# Swapping residues in a nanobody against a GreA/GreB factor

The target was a GreA/GreB family elongation factor from Pseudomonas.

Target sequence: MSQAPVDKQLIARQVVEQLGTDLLAAEQAARVAHETATHEENIAENKYDTLGLEAAYLAAGQARRVEEIGLSLRAWRQLQLRPYDKALGIRLSALVLVADENGHEQWLFLGPEGAALKIHIQQQAILVLSPHAPLGQRLLGRHPGDEIELTVAGRVHHHEIIAAY

Starting nanobody, numbered sequentially along the chain: QVQLVESGGGLVQAGGSLRLSCAASGFTGRIYIMAWYRQAPGKEREWVAAISTVNGYTKYADSVKGRFTISRDNAKNTVYLQMNSLKPEDTAVYYCYVETYPDYWGQGTQVTVSA

This is the structural model for those sequences.
Amino acid sequence: MSQAPVDKQLIARQVVEQLGTDLLAAEQAARVAHETATHEENIAENKYDTLGLEAAYLAAGQARRVEEIGLSLRAWRQLQLRPYDKALGIRLSALVLVADENGHEQWLFLGPEGAALKIHIQQQAILVLSPHAPLGQRLLGRHPGDEIELTVAGRVHHHEIIAAY
Amino acid sequence: QVQLVESGGGLVQAGGSLRLSCAASGFTGRIYIMAWYRQAPGKEREWVAAISTVNGYTKYADSVKGRFTISRDNAKNTVYLQMNSLKPEDTAVYYCYVETYPDYWGQGTQVTVSA
């Protein structure tokens, strides 16, 4: 299969743009949280001052989020796009069409960690997920024509793999 | 910097066994698939076996099913290929392949199976 119905470069570009936007927002939030924590440390002399402790905790969480988005963004920028390979099956950078038990179809794109979002390209809704997400784990290494089962809340859901690119 | 170090190749008589290993180091991201390919003189490189690091799923080319076993050591990012009941047609350079954000190939290790 040498031709996907959606250009995978456009998918990757749009995810990179969204992650870039998310990184800027996270950096702004981390800057604000750091300034709040630093201000409260400078004026808080009471060891029982929970506001200073809460601000420091939030600042650390925002810094971790910035780091995580940065790592994801680097992974997506380095992502090598390849056509579907019959030997390896569905793998990172695959564009996959699945159908649920009712025949409802969904486009999926398997990408690096840190981007679990829905995008729209050329009037196609595409769910971006990683191979470590529950559905991604079931898809990795599989082929068009395969059936996969996903158990959610004790209920088994069936999907058929219709196409891969 | 990324390194793939293959070992375990050599000369063996038909019916014998070899165990290839490939140690992967220097990766900053996740590894999703590790695989072995081979290339005999004058032929195209062909896929032999693959293992998913995420779900443990293994796959084999028809020509090696039942004779070759792929496995991995997650703690060391090392993949192995146990090759049993070797045949002269298994003679090839065997390449380690690692799929992450870009793909990486090893430099290859020679396996020669004599009649």

All structures and binding effects here were computed rather than measured, and would take experiments to confirm.

1. The first variant combined I33W in the nanobody's CDR1 loop with Y101V in CDR3. I33 had grazed target L88 and R91, while Y101 lay against A75, Q78, L92 and P112 and shared a backbone hydrogen bond with Q80. The pair was predicted to improve binding and became the parent for further swaps. W33 reached target L140 and G141, and V101 nestled against A75, Q78 and L79 without the Q80 bond. Either new hydrophobic fit could explain the gain.

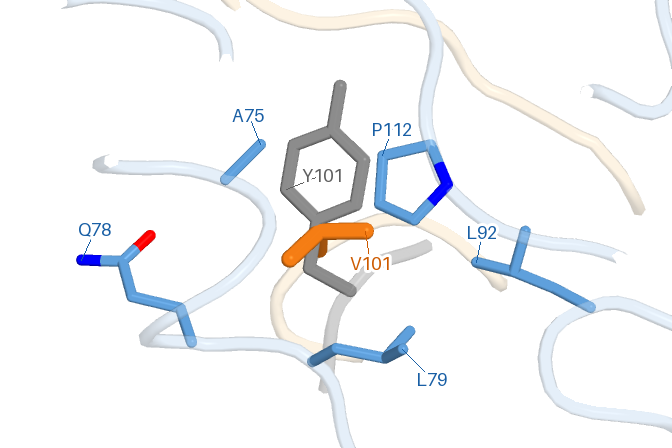
Y101V near target A75, Q78 and L79, with the old side chain gray, the new one orange and target residues blue. The close-ups each come from a single predicted structure, whose polar contacts are dashed; the text counts only contacts that most of the models share.

2. Next came Y32L in CDR1 and D103Q in CDR3. Y32 had touched target L92, P131 and H132 and hydrogen-bonded to E113, while D103 contacted Q80 and formed a salt bridge with R82. The result was a large predicted loss. Leucine retained only L92 and P131, and neutral glutamine met R82 without a salt bridge. Losing the ring, the charge or both may have been responsible.

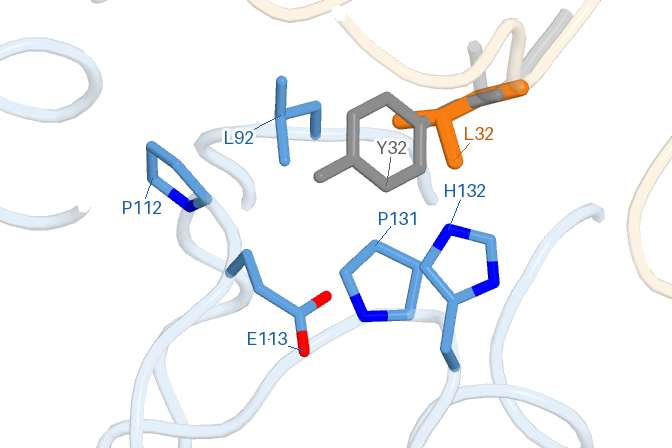
Y32L beside target L92, E113, P131 and H132.

3. Y32L was then paired with E99G in CDR3. Y32 had covered the target patch around P131, and E99 had formed salt bridges with target R82 and R91 and a hydrogen bond to the L92 backbone. This variant was expected to be a much weaker binder. It could not be placed reliably on the target, so blaming the lost ring or acid remains an inference.

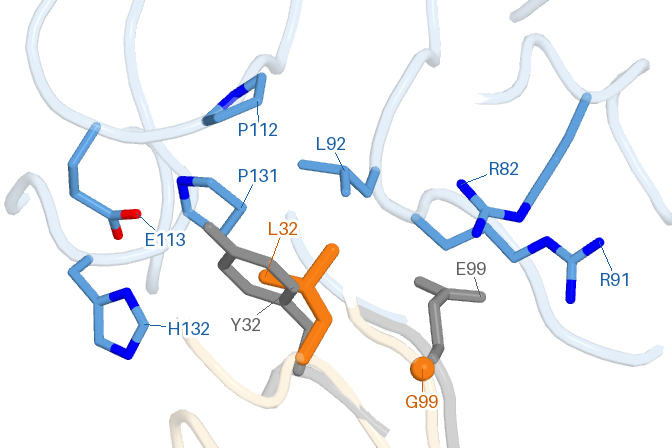
Y32L and E99G overlaid on the parent's pose, near target R82, R91, L92 and P131.

4. Y57K in CDR2 accompanied D103E. Y57 had rested on target G141 and hydrogen-bonded to R142, while D103 engaged Q80 and R82. Predicted binding was essentially unchanged, and the parent was kept. K57 still touched G141 but brought a positive charge near R142. E103 preserved the R82 salt bridge, suggesting that either acid can serve there.

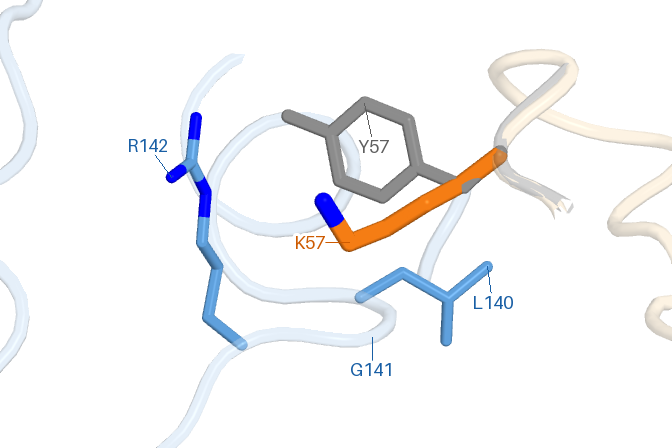
Y57K beside target L140, G141 and R142.

5. Y32Q and T100V replaced the ring on target L92, E113, P131 and H132, and a CDR3 threonine that only brushed R82 and L92. The swaps were predicted to impair binding. Q32 kept P131 and hydrogen-bonded to H132 but gave up L92 and E113, while V100 found no lasting partner. The smaller footprint at position 32 is a plausible cause.

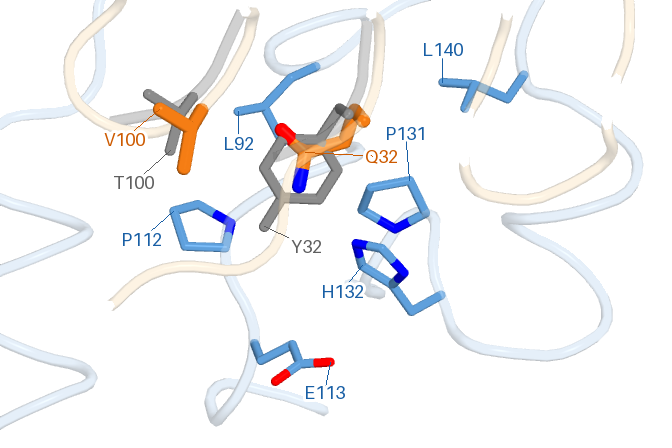
Y32Q and T100V with target L92, E113, P131 and H132.

6. Y32L and E99L put leucines in place of the tyrosine on the target's P131 patch and the glutamate between target R82 and R91. A large predicted loss followed, with no trustworthy model of the new contacts. Leucine has the bulk that glycine lacks, but neither can pair with arginine's charge, which may have mattered alongside the missing tyrosine.

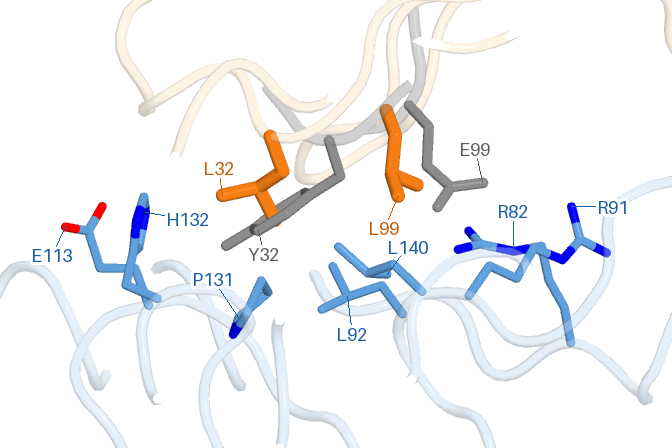
Y32L and E99L with target R82, R91, E113 and P131.

7. Y32H and W33D changed CDR1 neighbors that had covered the target's P131 patch and its L140 and G141, respectively. Binding was predicted to be greatly impaired. H32 held only L92 and P131, and D33 left the tryptophan's site, scarcely reaching target R91. Shrinking both aromatics into more polar residues probably sacrificed useful packing.

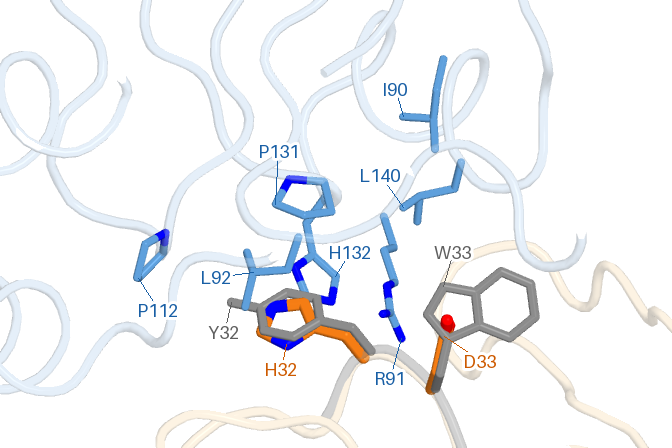
Y32H and W33D near target R91, L92, P131 and L140.

8. T100L and D103A both lay in CDR3, where T100 skimmed target R82 and L92, and D103 bonded to Q80 and R82. The variant was expected to bind far more weakly. L100 made no stable contact, and A103 hardly reached its former partners. The lost salt bridge and hydrogen bond offer the simplest explanation, though T100L may have contributed.

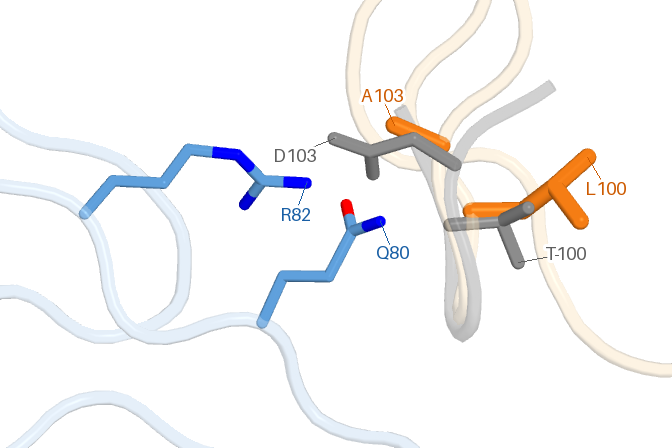
D103A and T100L beside target Q80 and R82.

9. R30G joined Y32L in CDR1, where both original side chains leaned on target E113 and H132. The predicted loss was large. G30 had no persistent contact, and L32 touched L92, P131 and H132 but missed E113. Leaving that glutamate without either partner may have been costly.

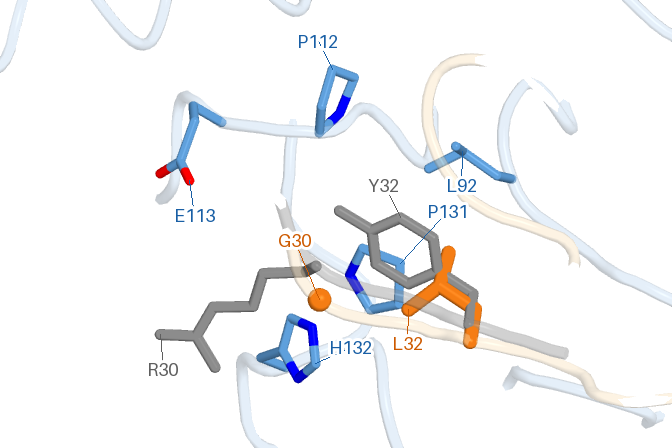
Y32L and R30G near target L92, E113, P131 and H132.

10. K59L in CDR2 was tried with D103E. K59 had lain against target L88 and hydrogen-bonded to H143 and the G141 backbone, while D103 paired with R82. This combination was predicted to impair binding severely. L59 kept only the L88 contact, whereas E103 maintained its salt bridge. Since D103E had been tolerated in variant 4, the likelier cause was leucine's inability to replace lysine's hydrogen bonds.

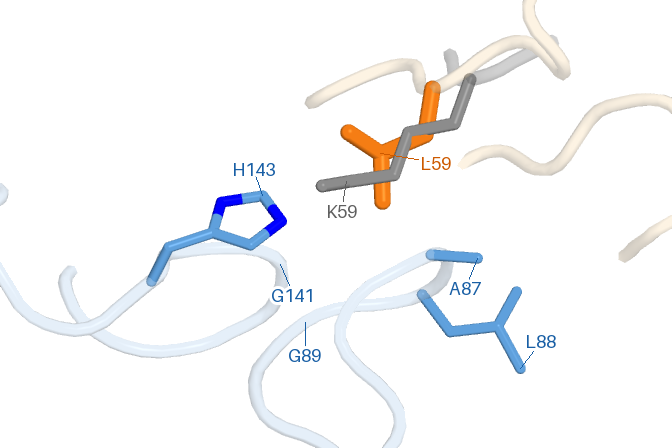
K59L among target L88, G141 and H143.

11. R30H and N55K altered the arginine on target E113 and H132, and a CDR2 asparagine bonded to the backbones of Q137 and L140. The outcome was a predicted loss. H30 retained both neighbors, but K55 merely rested on Q137 and sat close to target R138. Lost hydrogen bonds and repulsion between positive charges could both have played a part.

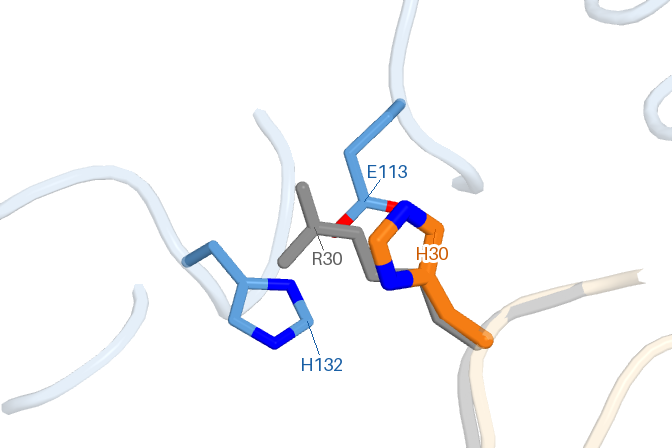
R30H beside target E113 and H132.

12. W33L was combined with S52V in CDR2. W33 had covered target L140 and G141, while S52 only just reached L140. The variant was expected to be a stronger binder and became the new parent. V52 now pressed against L140, and L33 lightly touched target L88. Valine may have taken over the hydrophobic contact, making the bulky tryptophan dispensable.

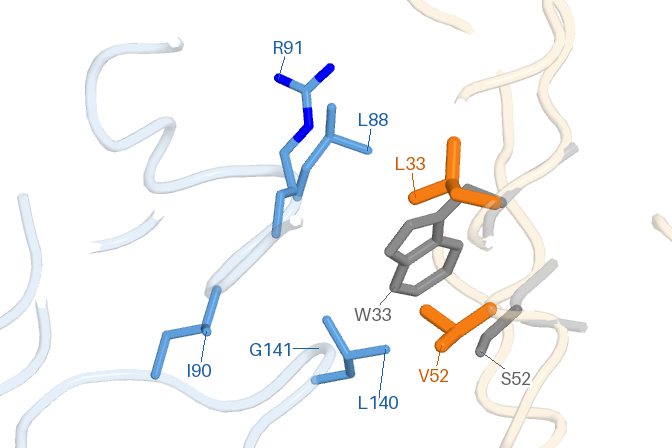
W33L and S52V near target L88, L140 and G141.

13. K59R and D103A were made in this parent, where K59 contacted target L88, G141 and H143, and D103 held Q80 and R82. They produced a large predicted loss. R59 kept the H143 bond but traded the G141 backbone for those of K86 and A87. A103 again forfeited the salt bridge, a likely liability shared with variant 8, so arginine's own effect is unclear.

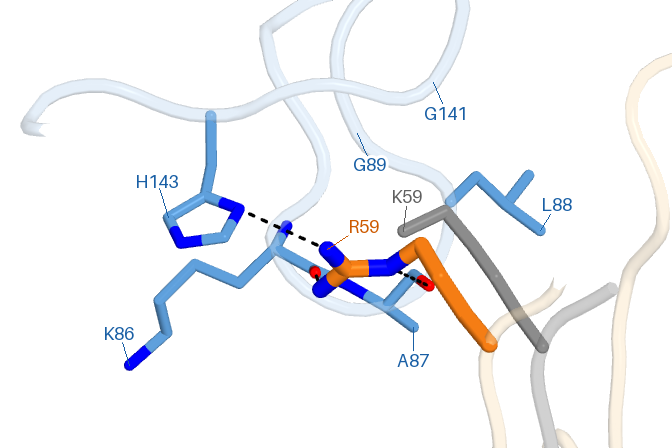
K59R with target K86, A87, G141 and H143.

14. Y32H was paired with V101I. In this parent, Y32 touched target L92, P131 and H132, and V101 touched A75, Q78, L79 and P112. A weaker binder was predicted. Yet both new residues kept those neighbors, with H32 adding a hydrogen bond to H132 and I101 reaching L92. Nanobody Y97 lost its bond to target R91, but the contacts do not clearly explain the result.

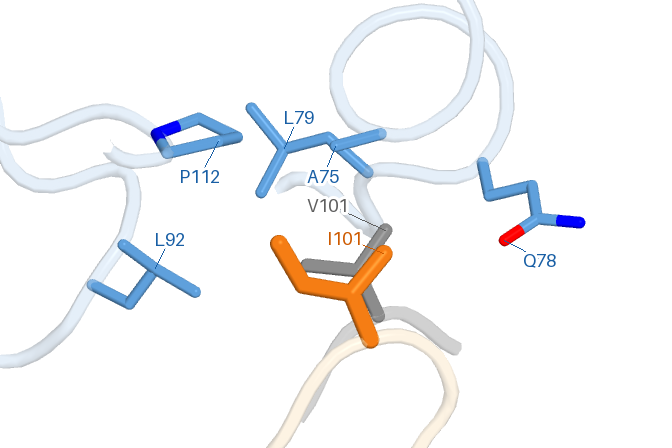
V101I among target A75, Q78, L79, L92 and P112.

15. E99Y and D103Q replaced both CDR3 acids. E99 had paired with target R82 and R91, while D103 paired with R82 and touched Q80. The swaps were predicted to impair binding sharply, and no dependable bound arrangement emerged. Presumably, neutral side chains could not satisfy the target's two arginines.

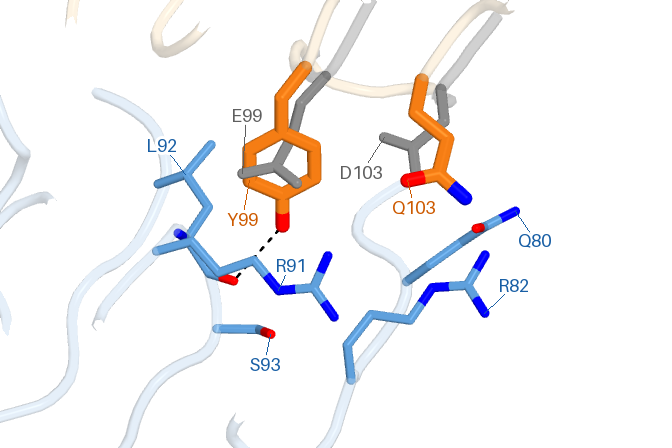
E99Y and D103Q with target Q80, R82 and R91.

16. Y97L and P102V also fell in CDR3. Y97 had hydrogen-bonded to target R91, and P102 had made glancing contact with Q78 and Q80. This brought a predicted gain, and both swaps were kept. L97 gave up the R91 bond, while V102 settled against Q80. Elsewhere, nanobody Y37 and K59 gained hydrogen bonds to target D85 and the L88 backbone, respectively, although some contacts with H132 and L140 disappeared. Replacing the rigid proline may have let the loop seat better, but neither swap was tested alone.

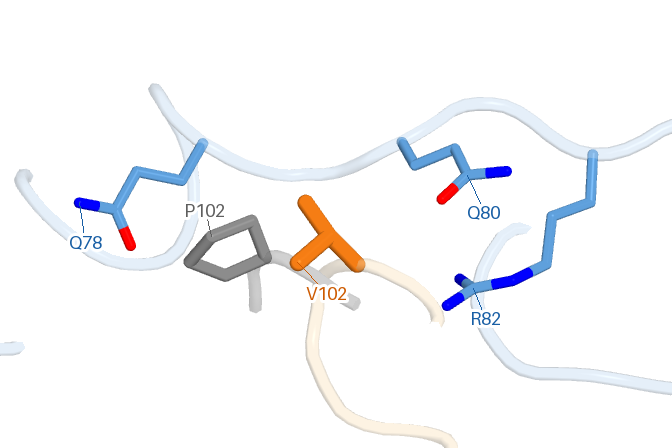
P102V beside target Q78, Q80 and R82.

Variant 16 was the best overall and was expected to be a much stronger binder than the starting nanobody. Its net changes were I33L, S52V, Y97L, Y101V and P102V.

Final sequence: QVQLVESGGGLVQAGGSLRLSCAASGFTGRIYLMAWYRQAPGKEREWVAAIVTVNGYTKYADSVKGRFTISRDNAKNTVYLQMNSLKPEDTAVYYCLVETVVDYWGQGTQVTVSA

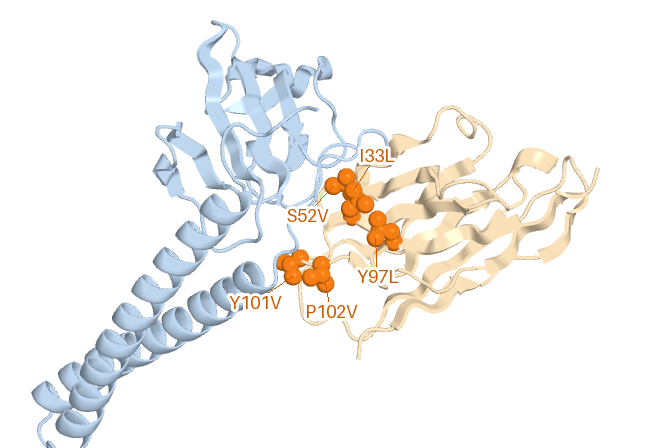
The final complex, with the target pale blue, the nanobody pale orange and side chains that differ from the start as orange spheres.

For this target, the predictions favor acids at nanobody positions 99 and 103, facing target R82 and R91. They also favor tyrosine at 32 over target L92, E113 and P131, with arginine at 30 beside E113 and H132. In CDR2, they prefer hydrogen-bond donors: asparagine at 55 for the target's Q137 backbone, and lysine at 59 for the G141 backbone and H143.

Around these anchors, the best model used modest hydrophobic side chains: leucines at 33 and 97, valine at 52 against target L140, and valines at 101 and 102 along target A75 to Q80. The predictions argue against neutralizing the CDR3 acids, replacing Y32, removing the hydrogen bonds at 59, or putting a positive charge at 55 near target R138. Because every variant carried two swaps, each single-position preference remains an inference.